A helical minibinder against the GTP cyclohydrolase 1 feedback regulatory protein of Amblyomma

The surface this binder covers is a face of beta strands, with methionine, valine and isoleucine across its middle and more polar loops at its edges. It belongs to the GTP cyclohydrolase 1 feedback regulatory protein of Amblyomma, and the binder is a 70-residue design with three helices. All structures and outcomes here are computer predictions, and none has been measured.

Target sequence: MPYVMVMKRNSQPGTGPSYIVDPNIDPTFLEYFCARVSQLYSGCYETSDPPCTVLDKLESKGYRVVSQSSDNNCHIWTLHRSP

Starting binder: SNKKRVLSKKQAMKIAKKYGASPEQAEKAYRIYLINAKIARKAGVKPTKEVKRKFTKVFEALASFFADPN

Predicted starting complex, target first:
Amino acid sequence: MPYVMVMKRNSQPGTGPSYIVDPNIDPTFLEYFCARVSQLYSGCYETSDPPCTVLDKLESKGYRVVSQSSDNNCHIWTLHRSP
Amino acid sequence: SNKKRVLSKKQAMKIAKKYGASPEQAEKAYRIYLINAKIARKAGVKPTKEVKRKFTKVFEALASFFADPN
Repeated sequence: MPYVMVMKRNSQPGTGPSYIVDPNIDPTFLEYFCARVSQLYSGCYETSDPPCTVLDKLESKGYRVVSQSSDNNCHIWTLHRSP
Repeated sequence: SNKKRVLSKKQAMKIAKKYGASPEQAEKAYRIYLINAKIARKAGVKPTKEVKRKFTKVFEALASFFADPN
């Protein structure tokens, strides 16, 4: 399933941490994002990189943002990769 | 029906309570979940058992994320 979600708390998009939701992620993908299993949120990986960096890294792997959602202090991007 | 391909609102609220989400937080997580499921459907992702299971994990991530008071 070529579908990834990126989440950011607070309204400061130039800062980390960022959270990556990908049920199919493999360990080499985690190194690429400088990410580790989140201790705070179920099924998430955490990186100190800001969202712009994470999104650029995903776009370099062929992902494209197909939706953005926001709520109070949160921003969420949904990305999809075409074959 | 289409509701068999996604979590029902009742199932989602039950899951979200497990993560400590308020009803309001759970509704926000569910709305985003539904939007993402719709986008995947329109992008040609088949609603298999495996896909439903993976989207349920996506909902759990959203619920735990929104349940954080910080």

At the start, the binder's second helix lays Ile32, Asn36 and Ile39 across the strands, while its third contributes Phe55, Val58, Leu62, Phe65 and Phe66. Each variant is made from the best design so far, called the current lead, and compared with it.

The swap S64M is predicted to be severely damaging. Binder Ser64, in the third helix, touches target Tyr41 and hydrogen-bonds to the backbone of Ser42. Methionine reaches both residues but has no hydroxyl for that bond, and binder Tyr19 also loses touch with Ser42. These losses may contribute, though they need not explain the whole drop.

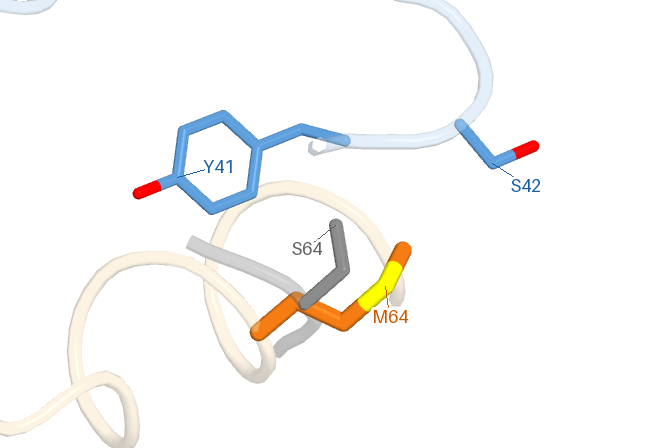
S64M beside target Tyr41 and Ser42, with the old side chain gray, the new one orange and target residues blue. These views use one predicted model apiece and draw its polar contacts as dashes; the text counts only contacts that most of the models share.

The pair Q25K/F66M is expected to help. In the second helix, Gln25 has no steady partner, whereas lysine hydrogen-bonds to target Asn73 and forms a salt bridge with Asp71, which binder Lys28 gives up. In the third helix, Met66 keeps phenylalanine's contact with target Ile76 but lets go of Cys74. A well-placed charge or a more flexible hydrophobic group could be responsible. Both swaps enter the current lead.

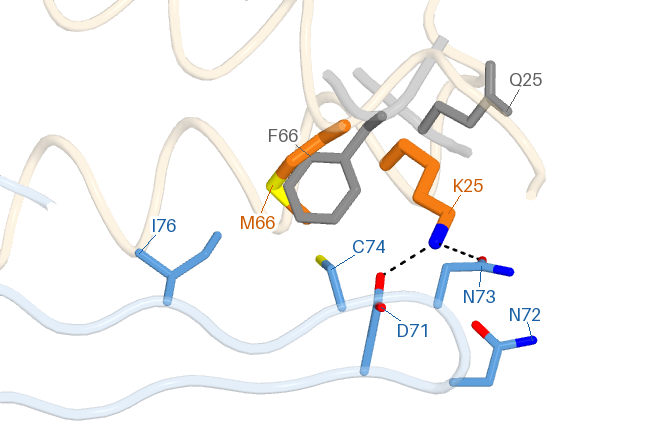
Q25K/F66M with target Asp71, Asn72, Asn73, Cys74 and Ile76.

L62R is expected to hurt. Position 62, in the third helix, meets target Met5 as either leucine or arginine, but the binder's contacts around target Tyr3 rearrange. The likely cost is a charge placed against a nonpolar surface, where it is hard to keep solvated.

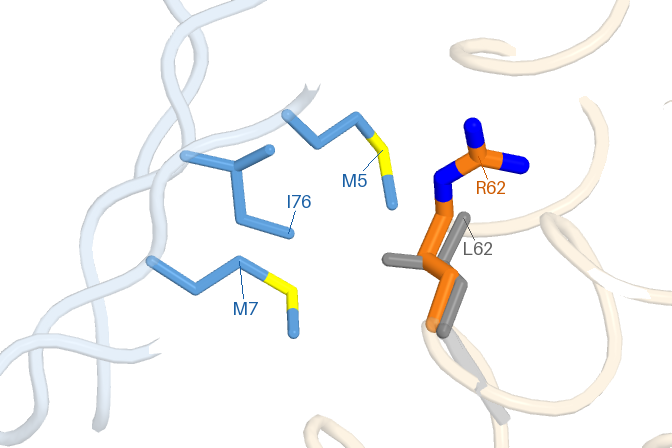
L62R with target Met5, Met7 and Ile76.

With F65K, the predicted damage is severe. The binder's Phe65 ring nestles among target Met7, Lys8, Arg9, Tyr19, Tyr41 and Cys74, and its backbone hydrogen-bonds to Arg9. The lysine variant cannot be placed reliably on the target. Plausibly, a thin, charged chain is a poor filling for a pocket that already has basic neighbors.

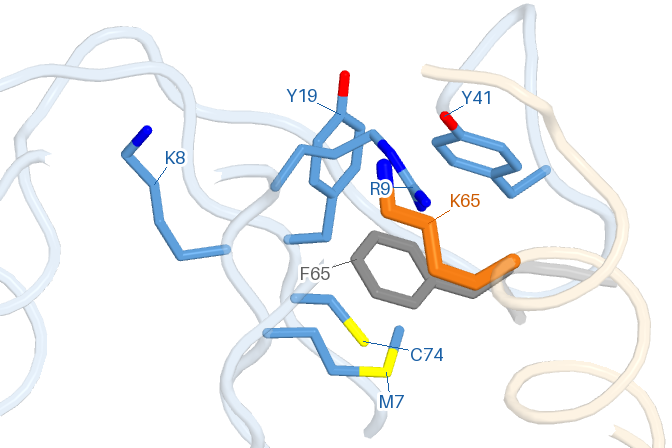
F65K laid onto the earlier design's pose, with target Met7, Lys8, Arg9, Tyr19, Tyr41 and Cys74.

F65T is likewise predicted to be highly damaging, and its binding arrangement is also uncertain. Threonine is uncharged but far too short to span the same pocket. Together, these variants suggest that the ring's bulk and nonpolar surface matter.

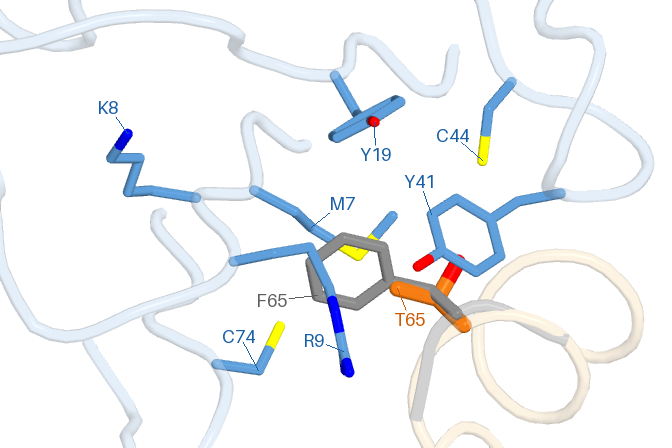
F65T with target Met7, Arg9, Tyr19, Tyr41 and Cys74 among the surrounding residues.

P47F is predicted to be tolerated. Neither residue makes a lasting target contact from this binder loop, so the added ring has no evident partner. The current lead keeps proline.

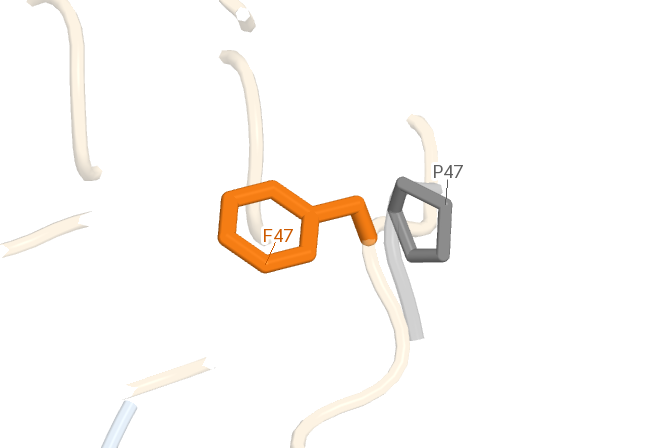
P47F, with no target residue close enough to be drawn.

The swap N36G is predicted to be advantageous. Asn36, in the binder's second helix, rests against target Tyr3 and hydrogen-bonds to Thr78; glycine only grazes Tyr3 and Met5. Meanwhile, binder Ile32 gains contact with target Met5 and Ile76, and binder Tyr19 gains a hydrogen bond to Ser42. Removing the side chain may let the helix settle better, outweighing the lost bond and glycine's usual cost to helix stability. Gly36 joins the current lead.

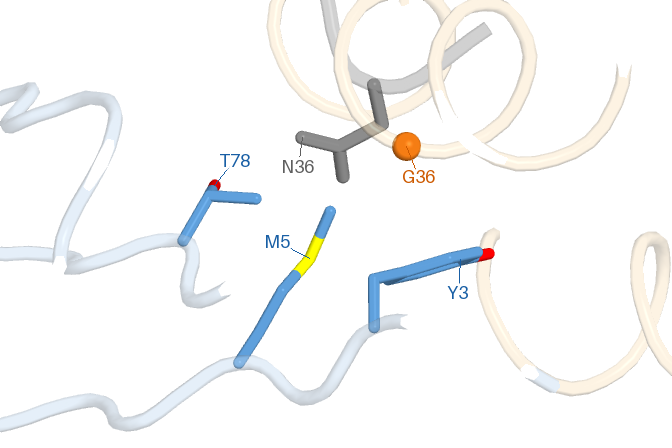
N36G with target Tyr3, Met5 and Thr78.

A37V/I39F, in the same helix, is expected to hurt. Position 37 only brushes target Tyr3 before and after. Ile39 lies against target Pro2, Tyr3 and His80, but phenylalanine trades Pro2 and Tyr3 for Val66. Binder Ile35 also leaves target Thr78, and Ala43 leaves Pro2. The ring may disturb the helix's seating, although Val37 could share the blame.

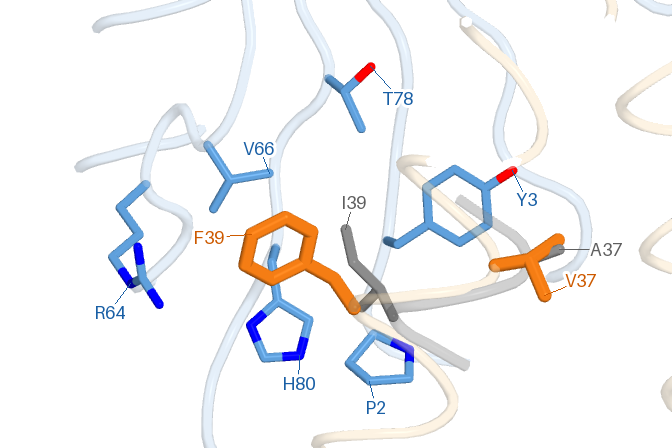
A37V/I39F with target Pro2, Tyr3, Val66, Thr78 and His80.

For K25Y/I39Y, the prediction is heavy damage. Binder Tyr25 keeps a hydrogen bond to target Asn73 but loses lysine's bond to Asn72 and its salt bridge with Asp71, which Lys28 takes back. Tyr39 abandons target Pro2 and Tyr3 for Val66, as phenylalanine did. Either swap could account for much of the loss.

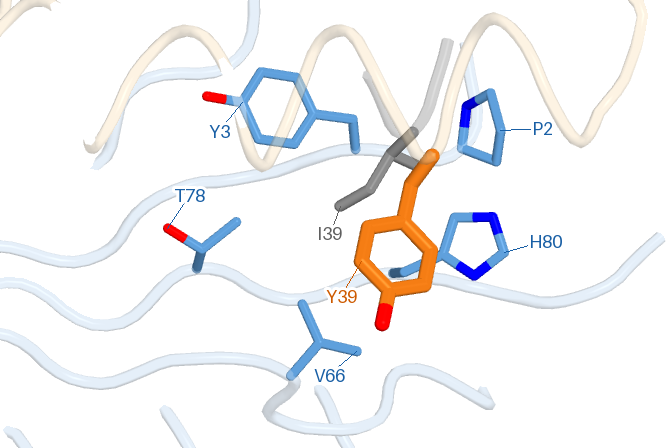
The I39Y swap of K25Y/I39Y, with target Pro2, Tyr3, Val66, Thr78 and His80.

K54W is predicted to be damaging. Lys54, in the binder's third helix, touches target Pro23 and hydrogen-bonds to Asn24. Tryptophan spreads over Met1, Tyr3, Pro23 and Asn24 but loses that bond, and binder Ile39 slips off Pro2. The broader contact apparently does not repay the disruption.

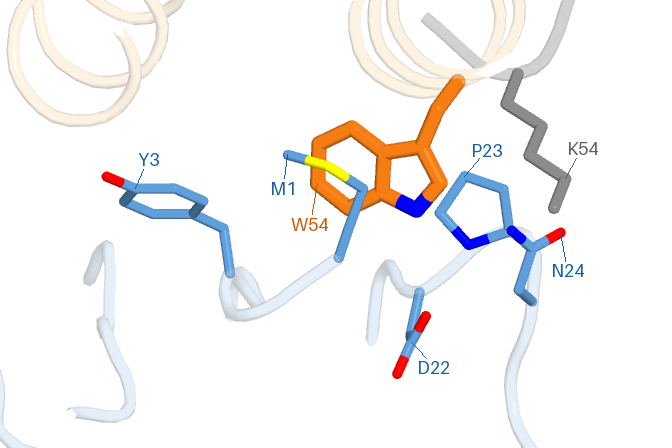
K54W with target Met1, Tyr3, Asp22, Pro23 and Asn24.

The combination G36E/V58A is expected to hurt. Binder Glu36 hydrogen-bonds to target Tyr3 and presses against Met5, while Ile32 loses Met5. In the third helix, alanine only skims target Val21 and Pro23, which Val58 contacts firmly. Crowding at 36 and a gap at 58 are both plausible causes, and this variant cannot separate them.

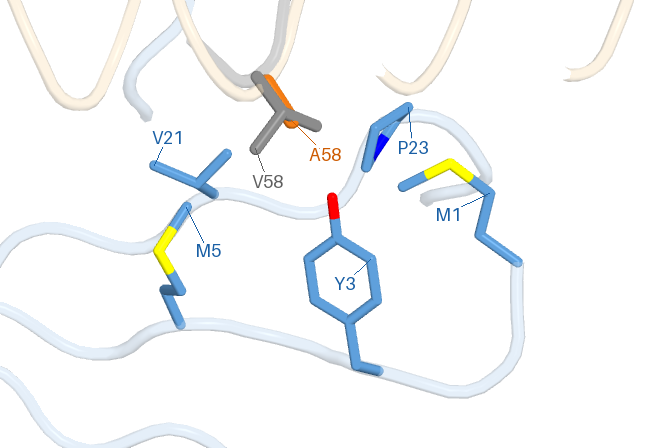
The V58A swap of G36E/V58A, with target Met1, Tyr3, Met5, Val21 and Pro23.

Severe damage is predicted for F55H/L62K. Binder His55 retains phenylalanine's contacts with target Met1 and Tyr3 and adds a hydrogen bond to Tyr3. Lys62 still meets target Met5 and Ile76. The partners persist, but both side chains become more polar. A charge at 62 is suspect given the arginine result, though histidine may contribute.

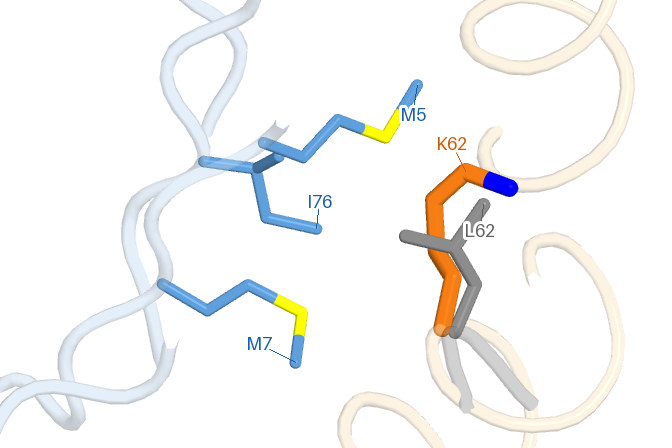
The L62K swap of F55H/L62K, with target Met5, Met7 and Ile76.

K28R is expected to make little difference. Lys28, in the binder's second helix, hydrogen-bonds to the backbone of target Ser70. Arginine instead bonds to Ser69 and the Cys74 backbone and forms a salt bridge with Asp71. Such polar contacts compete with water, which may be why the richer network brings no clear gain. Lys28 stays.

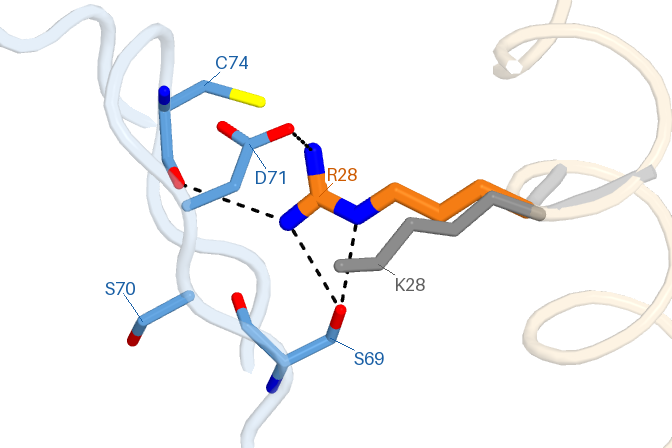
K28R with target Ser69, Ser70, Asp71 and Cys74.

The conservative swap I39V is predicted to be damaging. Like the aromatic replacements, valine meets target Val66 and His80 but misses Pro2 and Tyr3, and binder Ile35 and Ala43 lose their holds on Thr78 and Pro2. With only one residue changed, this suggests that isoleucine's particular reach and shape suit the site.

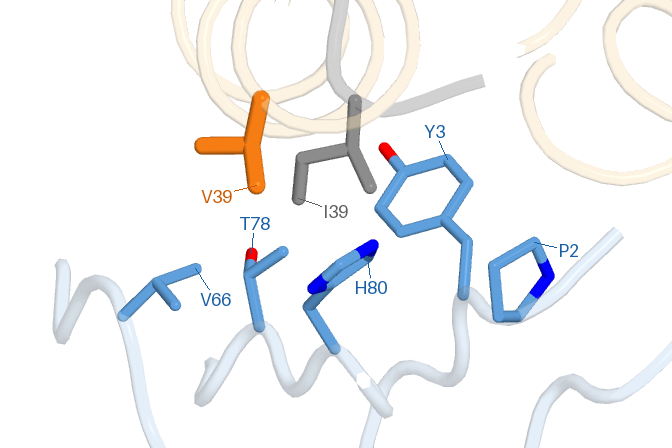
I39V with target Pro2, Tyr3, Val66, Thr78 and His80.

S64M, now made in the current lead, is predicted to be tolerated. Methionine again touches target Tyr41 and Ser42 while giving up the backbone hydrogen bond, and binder Tyr19 again leaves Ser42. The contacts do not explain the contrast with the earlier result; the intervening swaps may make the design less dependent on this edge. Serine is retained.

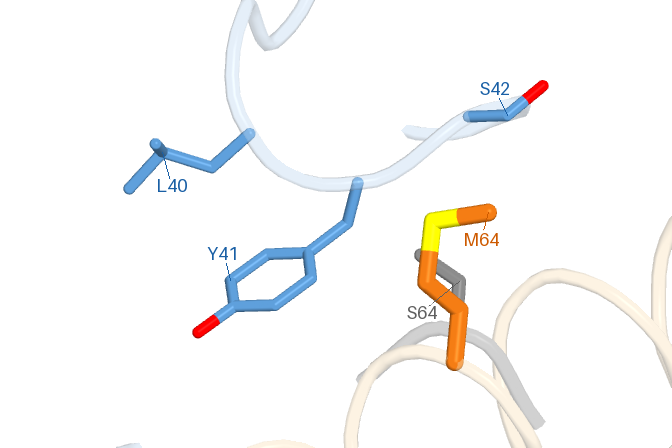
S64M with target Leu40, Tyr41 and Ser42.

K3A is expected to be neutral. Near the binder's amino terminus, neither lysine nor alanine steadily engages the target, and the swap is not carried forward.

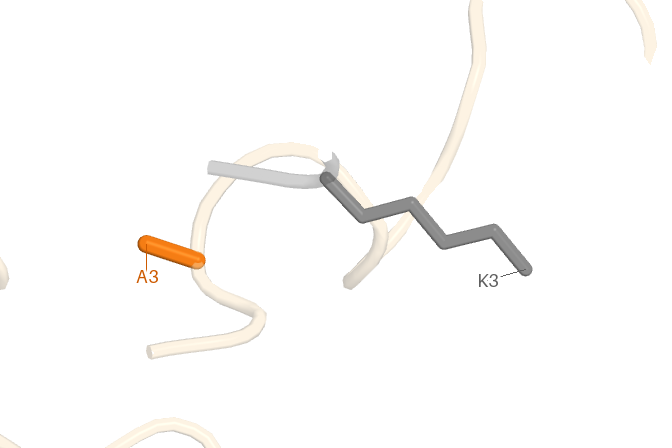
K3A, with the old binder laid onto the new pose and no target residue close enough to be drawn.

I32L/D68Q is expected to hurt. Binder Leu32 keeps target Ser69 and Ile76 but loses Met5. In the binder's tail, Gln68 preserves the backbone hydrogen bond to target Arg9, but loses aspartate's other contact with it and the hydrogen bond to Tyr41. Altered branching at 32 or the loss of negative charge beside Arg9 could each be responsible.

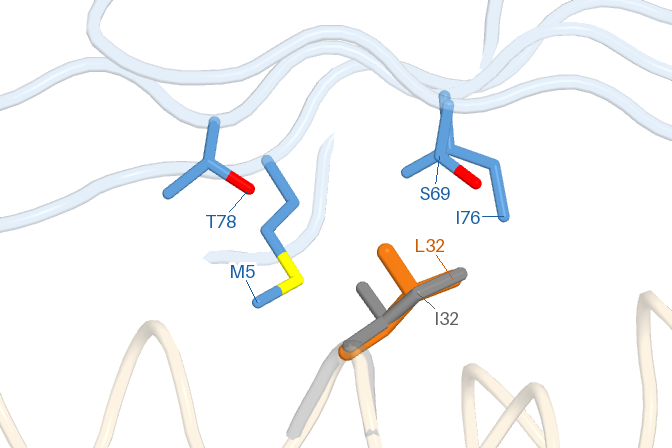
The I32L swap of I32L/D68Q, with target Met5, Ser69, Ile76 and Thr78.

The best design overall carries Q25K/N36G/F66M. It is predicted to bind far better than the start, with a confidently modelled interface.

Final binder: SNKKRVLSKKQAMKIAKKYGASPEKAEKAYRIYLIGAKIARKAGVKPTKEVKRKFTKVFEALASFMADPN

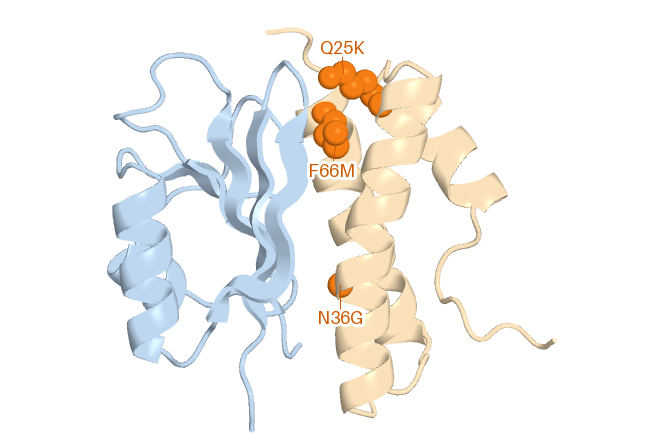
The final complex, with the target pale blue, the binder pale orange and the side chains that differ from the start as orange spheres.

For this target, the predictions favor a closely fitted nonpolar center. The binder's Phe65 should fill the pocket by target Met7, Arg9 and Tyr41, Leu62 should cover Met5 and Ile76, and Ile39 should reach Pro2 and Tyr3. Glycine is preferred at 36, apparently for the room it leaves. Binder Ile32, Phe55, Val58 and Met66 complete this surface, though each was varied only alongside another swap.

At the rim, the predictions favor keeping binder Lys54 by target Asn24 and, less certainly, Lys25 by Asp71 and Asp68 by Arg9 and Tyr41. Serine is the safer choice at 64, and either lysine or arginine serves at 28. They argue against positive charge at 62, a small or charged residue at 65, shorter or aromatic residues at 39, and tryptophan at 54.